# Redesigning a nanobody against an LprI family lysozyme inhibitor

The target was a lysozyme inhibitor LprI family protein from the Burkholderia cepacia complex, or possibly one domain of it: MGTATGQTAVDLLRPFSGVYLALAASNKEFAKYRAAQCEFSASLSGGGAGNAHEMGRLACVAALNGARVEQLRNAVSELPSK

The starting binder was a nanobody, numbered sequentially here: DVQLVESGGGLVNPGGSLRLSCAASGRTSLIYATGWFRQAPGKEREFVVAIRRDGSTSDAVSLEGRFTISRDNAKNTVYLQINSLRPEDTAVYYCASLLLFLGESPITPDGYAYWGQGTLVTVSS

Computed backbone of the complex, before any changes:
């Protein structure tokens, strides 16, 4: 049995390891964009800190997360299956 | 396009119990984790507990067994059992879906994509 190293899970992922690394890198940049964009969107809702600002920020974050996942789902569904 | 509906909130006495439900519909196959958050008046939304696709769970606070999450896959419903309720548990409770592919942690609201409208739990004194 594999240890905490996850060798069995890593073996199952090896054929796509480059794809998973690229996805991780893309997700990291997406998270940076999401933070900046949603802070901008929240600032339009009243400027400073406060409940309206935070609610607007979270609404923006949720919307971007949903759209991103749809984008990724479409891209992944077009990949050859093993 | 996941829809989440919470239910089960209400007014209870201290020491009481409630079971909250989060029914999911739509593209539920995209859900990696379902999390519960709560927001007390004047406070920020805080993480309570989450259950992942594989059944493993994460808790944000030492809850001494008072908050237990479970899932019924046949009904696409996640439950939050809250026992030994205290006045400080008064809050609007939200469930939310963390979707596949983003690699986000279940303990922060910033990784979640779909949220319910919330259900109010009031613990009277």
């Amino acid at each position: 049995m594999g240890t905490a190293t996850g060798q069995t899970a890593v073996d199952l992922l090896r054929p796509f390891s480059g794809v998973y690394l690229a996805l991780a890198a893309s997700n990291k940049e997406f998270a940076k964009y999401r933070a900046a964009q949603c802070e901008f969107s929240a600032s339009l809702s009243g400027g400073g800190a406060g409940n309206a600002h935070e609610m607007g920020r979270l609404a923006c974050v949720a919307a971007l997360n949903g759209a991103r996942v749809e984008q990724l789902r479409n891209a992944v569904s077009e990949l050859p299956s093993k | 396009d996941v829809q989440l509906v919470e239910s089960g909130g209400g007014l209870v006495n201290p020491g009481g119990s409630l079971r909250l439900s989060c029914a999911a519909s739509g593209r539920t196959s995209l859900i990696y984790a379902t999390g519960w958050f709560r927001q007390a008046p004047g406070k920020e939304r805080e993480f309570v507990v989450a259950i992942r696709r594989d059944g493993s769970t994460s808790d944000a606070v030492s809850l001494e067994g008072r908050f237990t999450i479970s899932r019924d896959n046949a009904k696409n419903t996640v439950y939050l059992q809250i026992n030994s309720l205290r006045p400080e548990d008064t809050a609007v409770y939200y469930c939310a879906s963390l979707l596949l592919f983003l690699g986000e942690s279940p303990i922060t609201p910033d990784g979640y994509a779909y949220w319910g409208q919330g259900t109010l739990v009031t613990v009277s004194s």

All structures and binding effects below were computed, and experiments might show otherwise.

The nanobody lay against the target's helices mainly through CDR3. Its L99, F101 and L102 covered a largely hydrophobic patch around target V69, L72 and V76, while its E104 and D110 formed salt bridges with target R34 and R57, respectively. From CDR1, R27 paired with target E70. This design was the first incumbent, the best so far, on which substitutions were tried.

1. I107S/G111A changed two CDR3 residues: I107 had no steady target contact, and G111 grazed target N65. The modelled interaction became much weaker, and the variant could not be placed reliably. Such sparse contacts did not explain the loss, though the loop's shape may have changed.

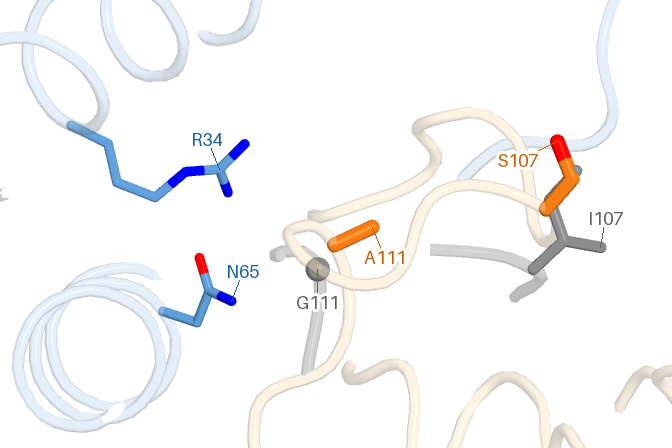
G111A and I107S with target R34 and N65; close-ups show old side chains in gray, new ones in orange and target residues in blue. Dashes in these pictures mark polar contacts in a single prediction; the text follows the consensus of the predictions, so the two can differ.

2. E104Q/D110E altered two acidic residues. E104 had paired with target R34, while D110 had paired with target R57 and made backbone hydrogen bonds to R34 and N65. A far weaker modelled interaction followed, with no dependable pose. Neutralizing one acid and lengthening the other may have disturbed both salt bridges.

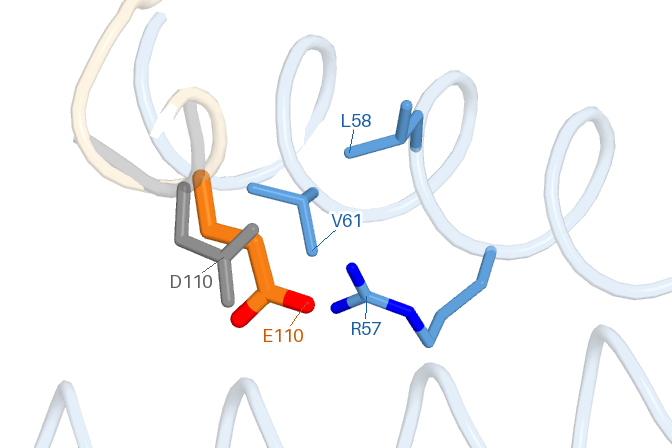
D110E overlaid on the incumbent's pose, with target R57, L58 and V61.

3. L102A/D110E combined the same lengthening opposite target R57 with a shortening of L102, which had rested against target N65, R68 and V69 and made a backbone hydrogen bond to N27. The modelled interaction weakened sharply, leaving the placement uncertain. Lost leucine packing was a plausible cause, inseparable here from D110E.

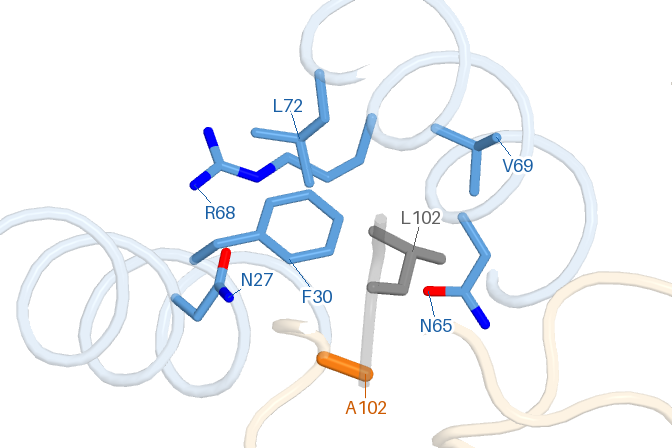
L102A among target N27, F30, N65, R68, V69 and L72.

4. L102A/G111A trimmed that same leucine and added a methyl group to the glycine near target N65. Predicted binding was much weaker, and no convincing complex emerged. The loss occurred with D110 intact, consistent with a packing role for L102, although G111A could also have contributed.

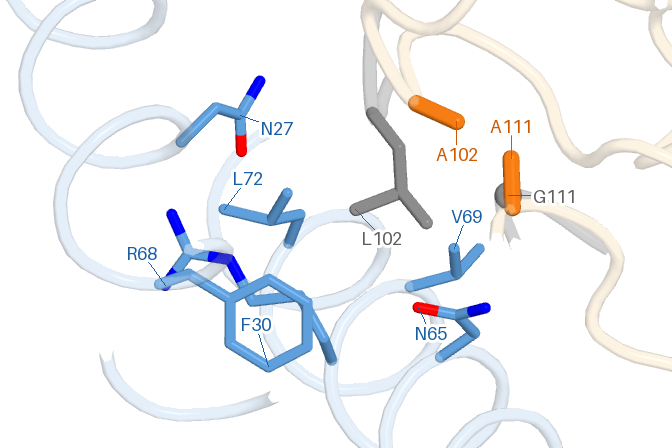
L102A and G111A overlaid on the incumbent's pose, with target F30, N65, R68 and V69.

5. L102V/A113G removed one carbon from each of two residues lying against target N65, of which L102 also reached R68 and V69. This greatly weakened the modelled interaction, and the pose was unresolved. Valine may have lacked the necessary reach, while glycine may have loosened the loop.

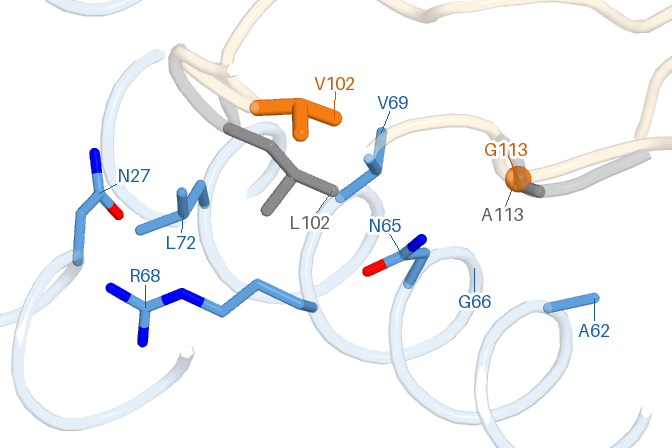
L102V and A113G with target A62, N65, G66, R68 and V69.

6. F101D/G111A paired the alanine near target N65 with replacement of F101, which had covered target L72, R73 and V76 and made a backbone hydrogen bond to N27. The modelled interaction was far weaker, without a trustworthy placement. Burying a carboxylate among nonpolar side chains is costly, which may have outweighed any attraction to target R73.

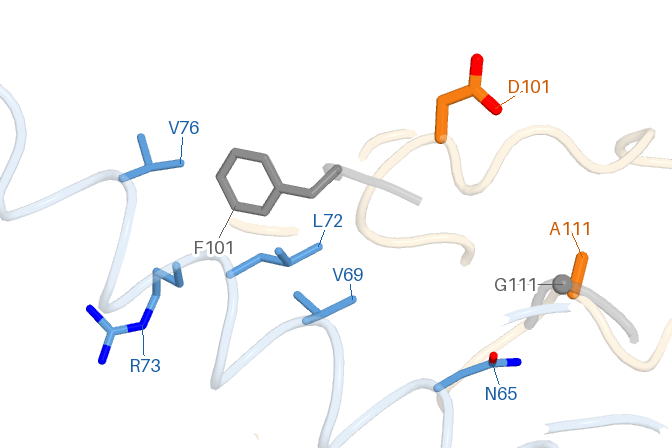
F101D and G111A overlaid on the incumbent's pose, with target N65, L72, R73 and V76.

7. F101G/D110S replaced the ring over target L72 and V76 and the acid paired with target R57. Modelled binding weakened greatly. No reliable contacts could be assigned, but glycine offers no side chain and serine no charge, so two separate anchors had probably gone.

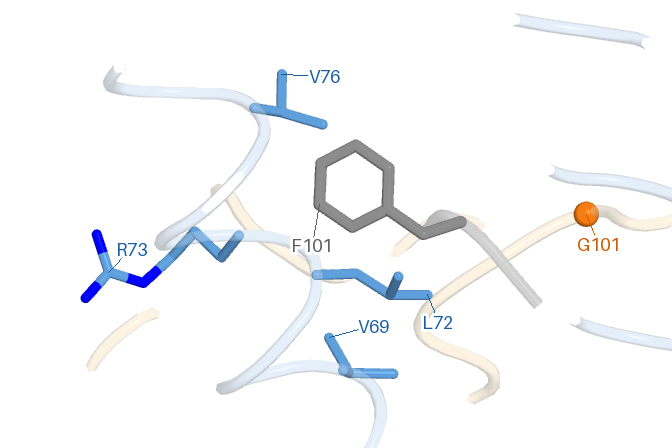
F101G overlaid on the incumbent's pose, with target V69, L72, R73 and V76.

8. L99V/Y112H/A113W changed the leucine against target V69, the tyrosine with a backbone hydrogen bond to target N65, and the alanine resting on that asparagine. The result was a much weaker modelled interaction and an uncertain pose. Tryptophan may have been too bulky so near the helix, though its effect was not isolated.

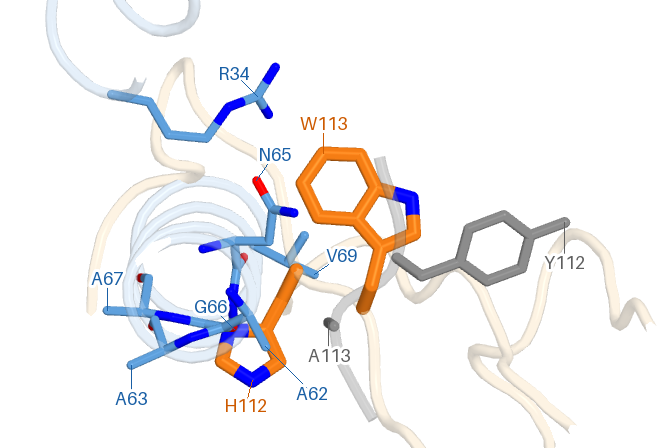
A113W and Y112H overlaid on the incumbent's pose, with target A62, N65, G66 and V69.

9. L99D/F101L/P109V altered three nonpolar contacts: L99 with target V69, F101 with target L72, R73 and V76, and P109 with target L58. The modelled interaction grew stronger, and this variant became the incumbent. D99 still touched target V69 and added a salt bridge to R73, while L101 and V109 preserved their predecessors' contacts. Binder D1 and R27 gained backbone hydrogen bonds to target E70 and R73, respectively, and binder L100 met target T8. Adding a charge pair without sacrificing packing probably helped, although no single substitution could be credited.

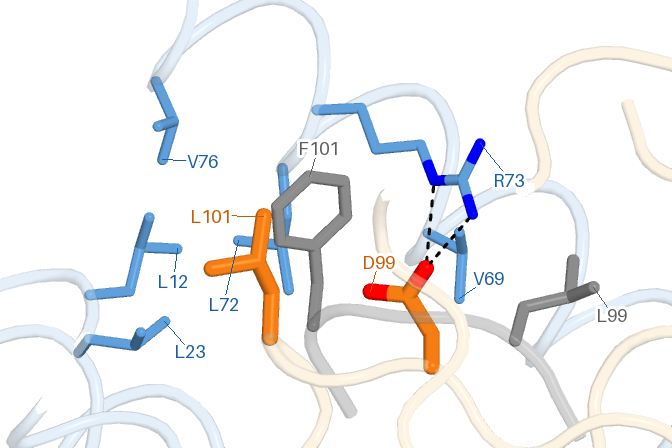
F101L and L99D with target V69, L72, R73 and V76.

10. L30G/L100S replaced a CDR1 leucine lying on target R73 and a CDR3 leucine against target T8, A9 and L12. Predicted binding strengthened, and both substitutions were carried forward. S100 hydrogen-bonded to target R73, which G30 only brushed. Binder R27 lost its backbone bond to that arginine, and binder L102 lost contact with target F30. A small polar partner may have suited the arginine better than the two leucines had.

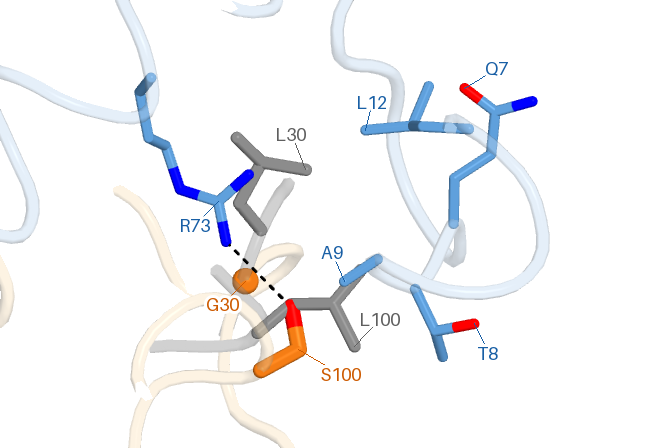
L100S and L30G with target Q7, T8, A9, L12 and R73.

11. S100L/L101D/D110E changed the serine bonded to target R73, the leucine on target L72 and R73, and the aspartate that paired with target R57 and touched V61. The modelled interaction became far weaker. L100 lay against target V69, L72 and R73, and E110 kept the salt bridge and backbone bonds, but D101 merely grazed target R14 and N27. The contacts suggested that a charge at 101 was excluded from the hydrophobic patch, with the lost serine bond a possible further cost.

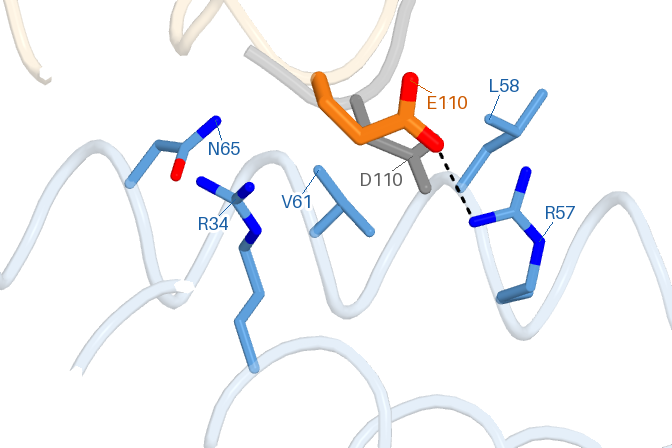
D110E with target R34, R57, L58, V61 and N65.

12. L101G/D110R removed the side chain on target L72 and R73 and reversed the charge facing target R57. Much weaker binding was predicted, with no credible arrangement of the partners. Lost packing and repulsion between arginines were both likely contributors.

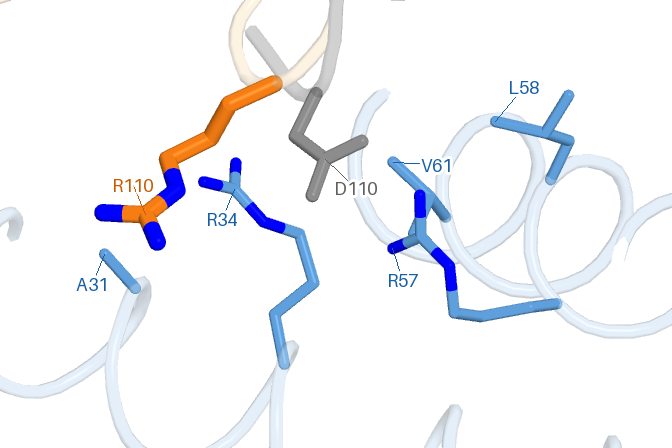
D110R overlaid on the incumbent's pose, with target R34, R57, L58 and V61.

13. R53W/G111D changed a CDR2 arginine with no steady target contact and the glycine that skimmed target R34 and N65. A stronger modelled interaction made this the new incumbent. W53 settled against target A4 and T8, and D111 formed a salt bridge with target R34, which binder E104 relinquished. Binder L102 regained target F30 but lost its backbone bond to N27. The gain may have come from new packing on the target's N-terminal loop, a better placed acid, or both. Position 111 evidently did not require glycine in this design.

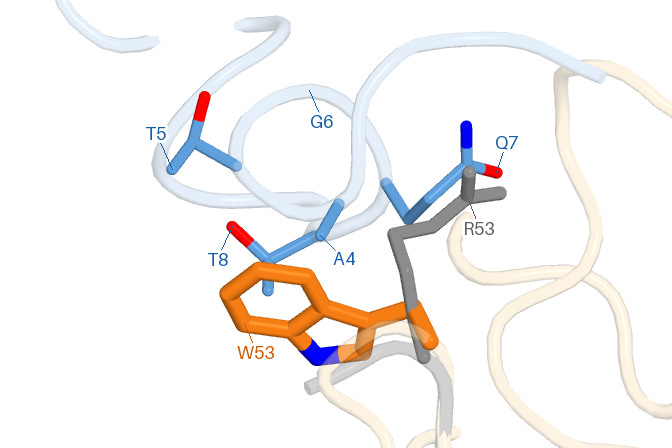
R53W beside target A4, T5, G6, Q7 and T8.

14. G30L/S100L/L101G restored two leucines and removed another. G30 and S100 had hydrogen-bonded to target R73, S100 had also engaged target Q7 and T8, and L101 had covered target L12, L72, R73 and V76. The modelled interaction weakened greatly, and the pose shifted. L30 touched target R73 and L100 reached target A9 and L72, but G101 only brushed target N27. Binder D99 lost its salt bridge, and binder R45 and A113 lost their packing. The restored leucines apparently could not stand in for L101.

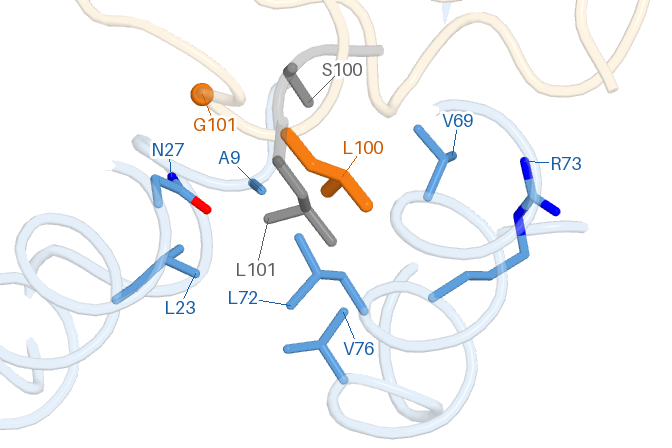
L101G and S100L with target A9, N27, L72, R73 and V76.

15. D111S/Y112D moved an acid one position along CDR3, replacing the salt-bridge partner of target R34 and the tyrosine with a backbone bond to target N65. The modelled interaction was much weaker and its geometry unclear. Besides giving up the D111 charge pair, the variant may have lost support that the aromatic ring gave the loop.

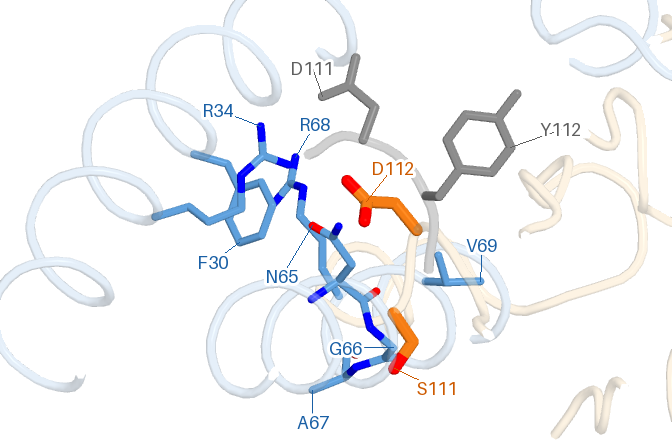
Y112D and D111S overlaid on the incumbent's pose, with target F30, R34, N65 and R68.

16. S29T/Y112F added a methyl group to a CDR1 serine that lightly touched target G2 and Q7, and took the hydroxyl from the tyrosine bonded to target N65. These conservative substitutions left the modelled interaction far weaker, with no settled pose. The contacts offered no explanation, since phenylalanine has the same backbone groups as tyrosine.

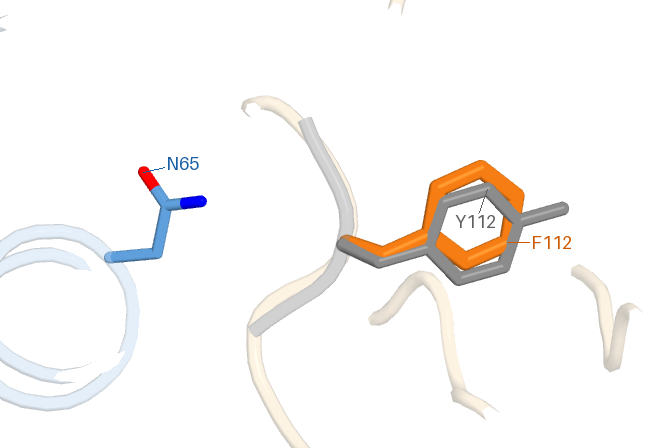
Y112F overlaid on the incumbent's pose, with target N65.

17. Y32S/L102S/E104N shortened three side chains. Y32 had rested on target T8, L102 had contacted target F30, N65, R68 and V69, and E104 had hydrogen-bonded to the backbone of target A9. Predicted binding weakened steeply, and the nanobody had no reliable position. Reduced packing at two sites was a likely reason.

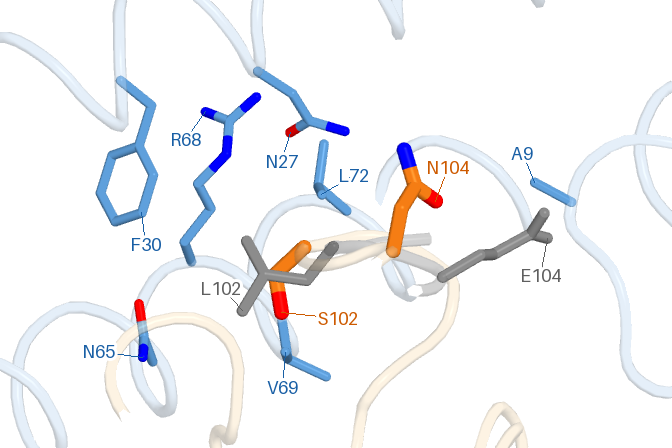
L102S and E104N overlaid on the incumbent's pose, with target A9, F30, N65, R68 and V69.

18. S29T/D110E/Y112T altered the serine near target G2 and Q7, the aspartate paired with target R57, and the tyrosine bonded to target N65. The modelled interaction came out much weaker, without a well-defined complex. A longer acid and a missing ring may have distorted the stretch of CDR3 that made backbone bonds to the target.

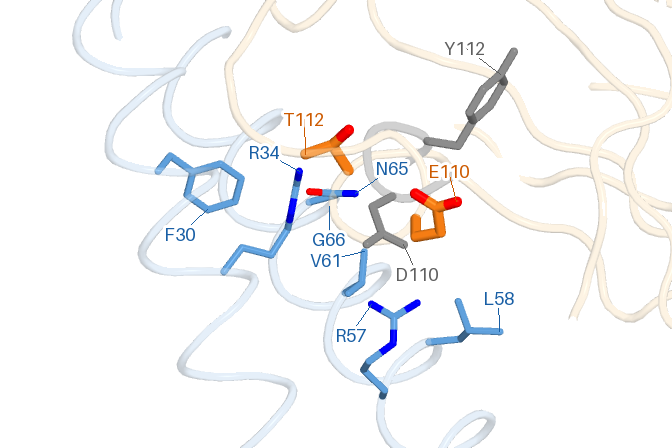
D110E and Y112T overlaid on the incumbent's pose, with target R34, R57, V61 and N65.

19. Y32N/D99E replaced the ring on target T8 and lengthened the acid that touched target V69 and paired with R73. Modelled binding was far weaker, and no pose could be trusted. Because the charge was conserved, lost aromatic packing or altered salt-bridge geometry seemed the likelier explanations.

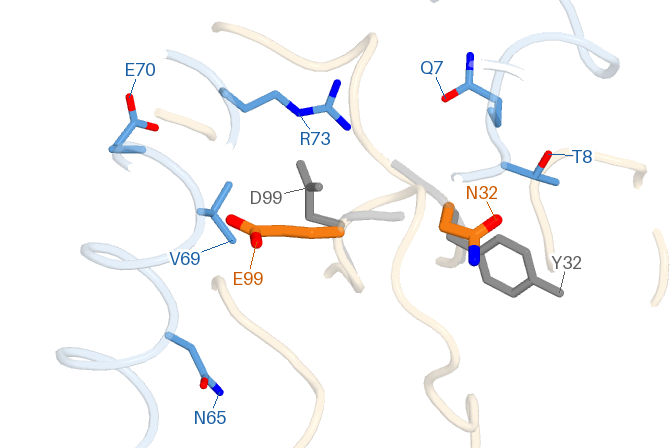
D99E and Y32N overlaid on the incumbent's pose, with target T8, V69, E70 and R73.

The best design overall was variant 13, which carried L30G/R53W/L99D/L100S/F101L/P109V/G111D. It had a confidently predicted interface and a far stronger modelled interaction than the starting nanobody.

Its sequence was: DVQLVESGGGLVNPGGSLRLSCAASGRTSGIYATGWFRQAPGKEREFVVAIRWDGSTSDAVSLEGRFTISRDNAKNTVYLQINSLRPEDTAVYYCASLDSLLGESPITVDDYAYWGQGTLVTVSS

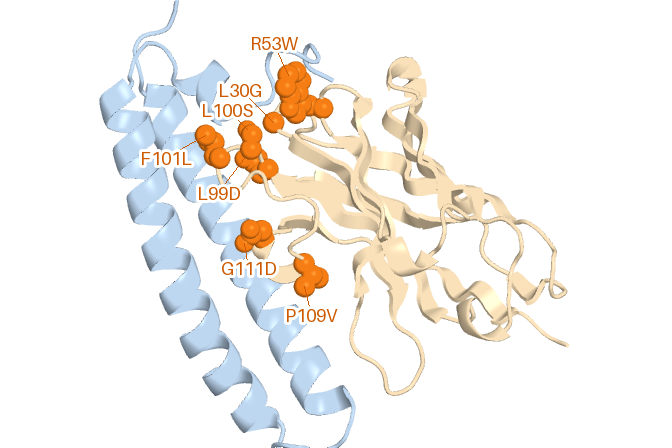
The final complex, with the target pale blue, the binder pale orange and side chains that differ from the start as orange spheres.

For this target, the predictions favored a CDR3 with a hydrophobic center flanked by acids. Binder 101 suited a substantial nonpolar side chain, leucine or phenylalanine, over target L72 and V76, and binder 102 suited leucine against target F30, N65, R68 and V69. Aspartates at binder 99, 110 and 111 met target R73, R57 and R34, respectively, while binder Y112 and the small A113 held target N65. Around this center, the favored design had glycine at 30 and serine at 100 beside target R73, and aromatic rings at 32 and 53 against the target's N-terminal loop.

The predictions disfavored variants with glycine or aspartate at binder 101, smaller residues at 32 or 102, or any tested replacement of D110, Y112 or A113, even a conservative one. Since every variant combined substitutions, these preferences remained inferences from the combinations and their contacts.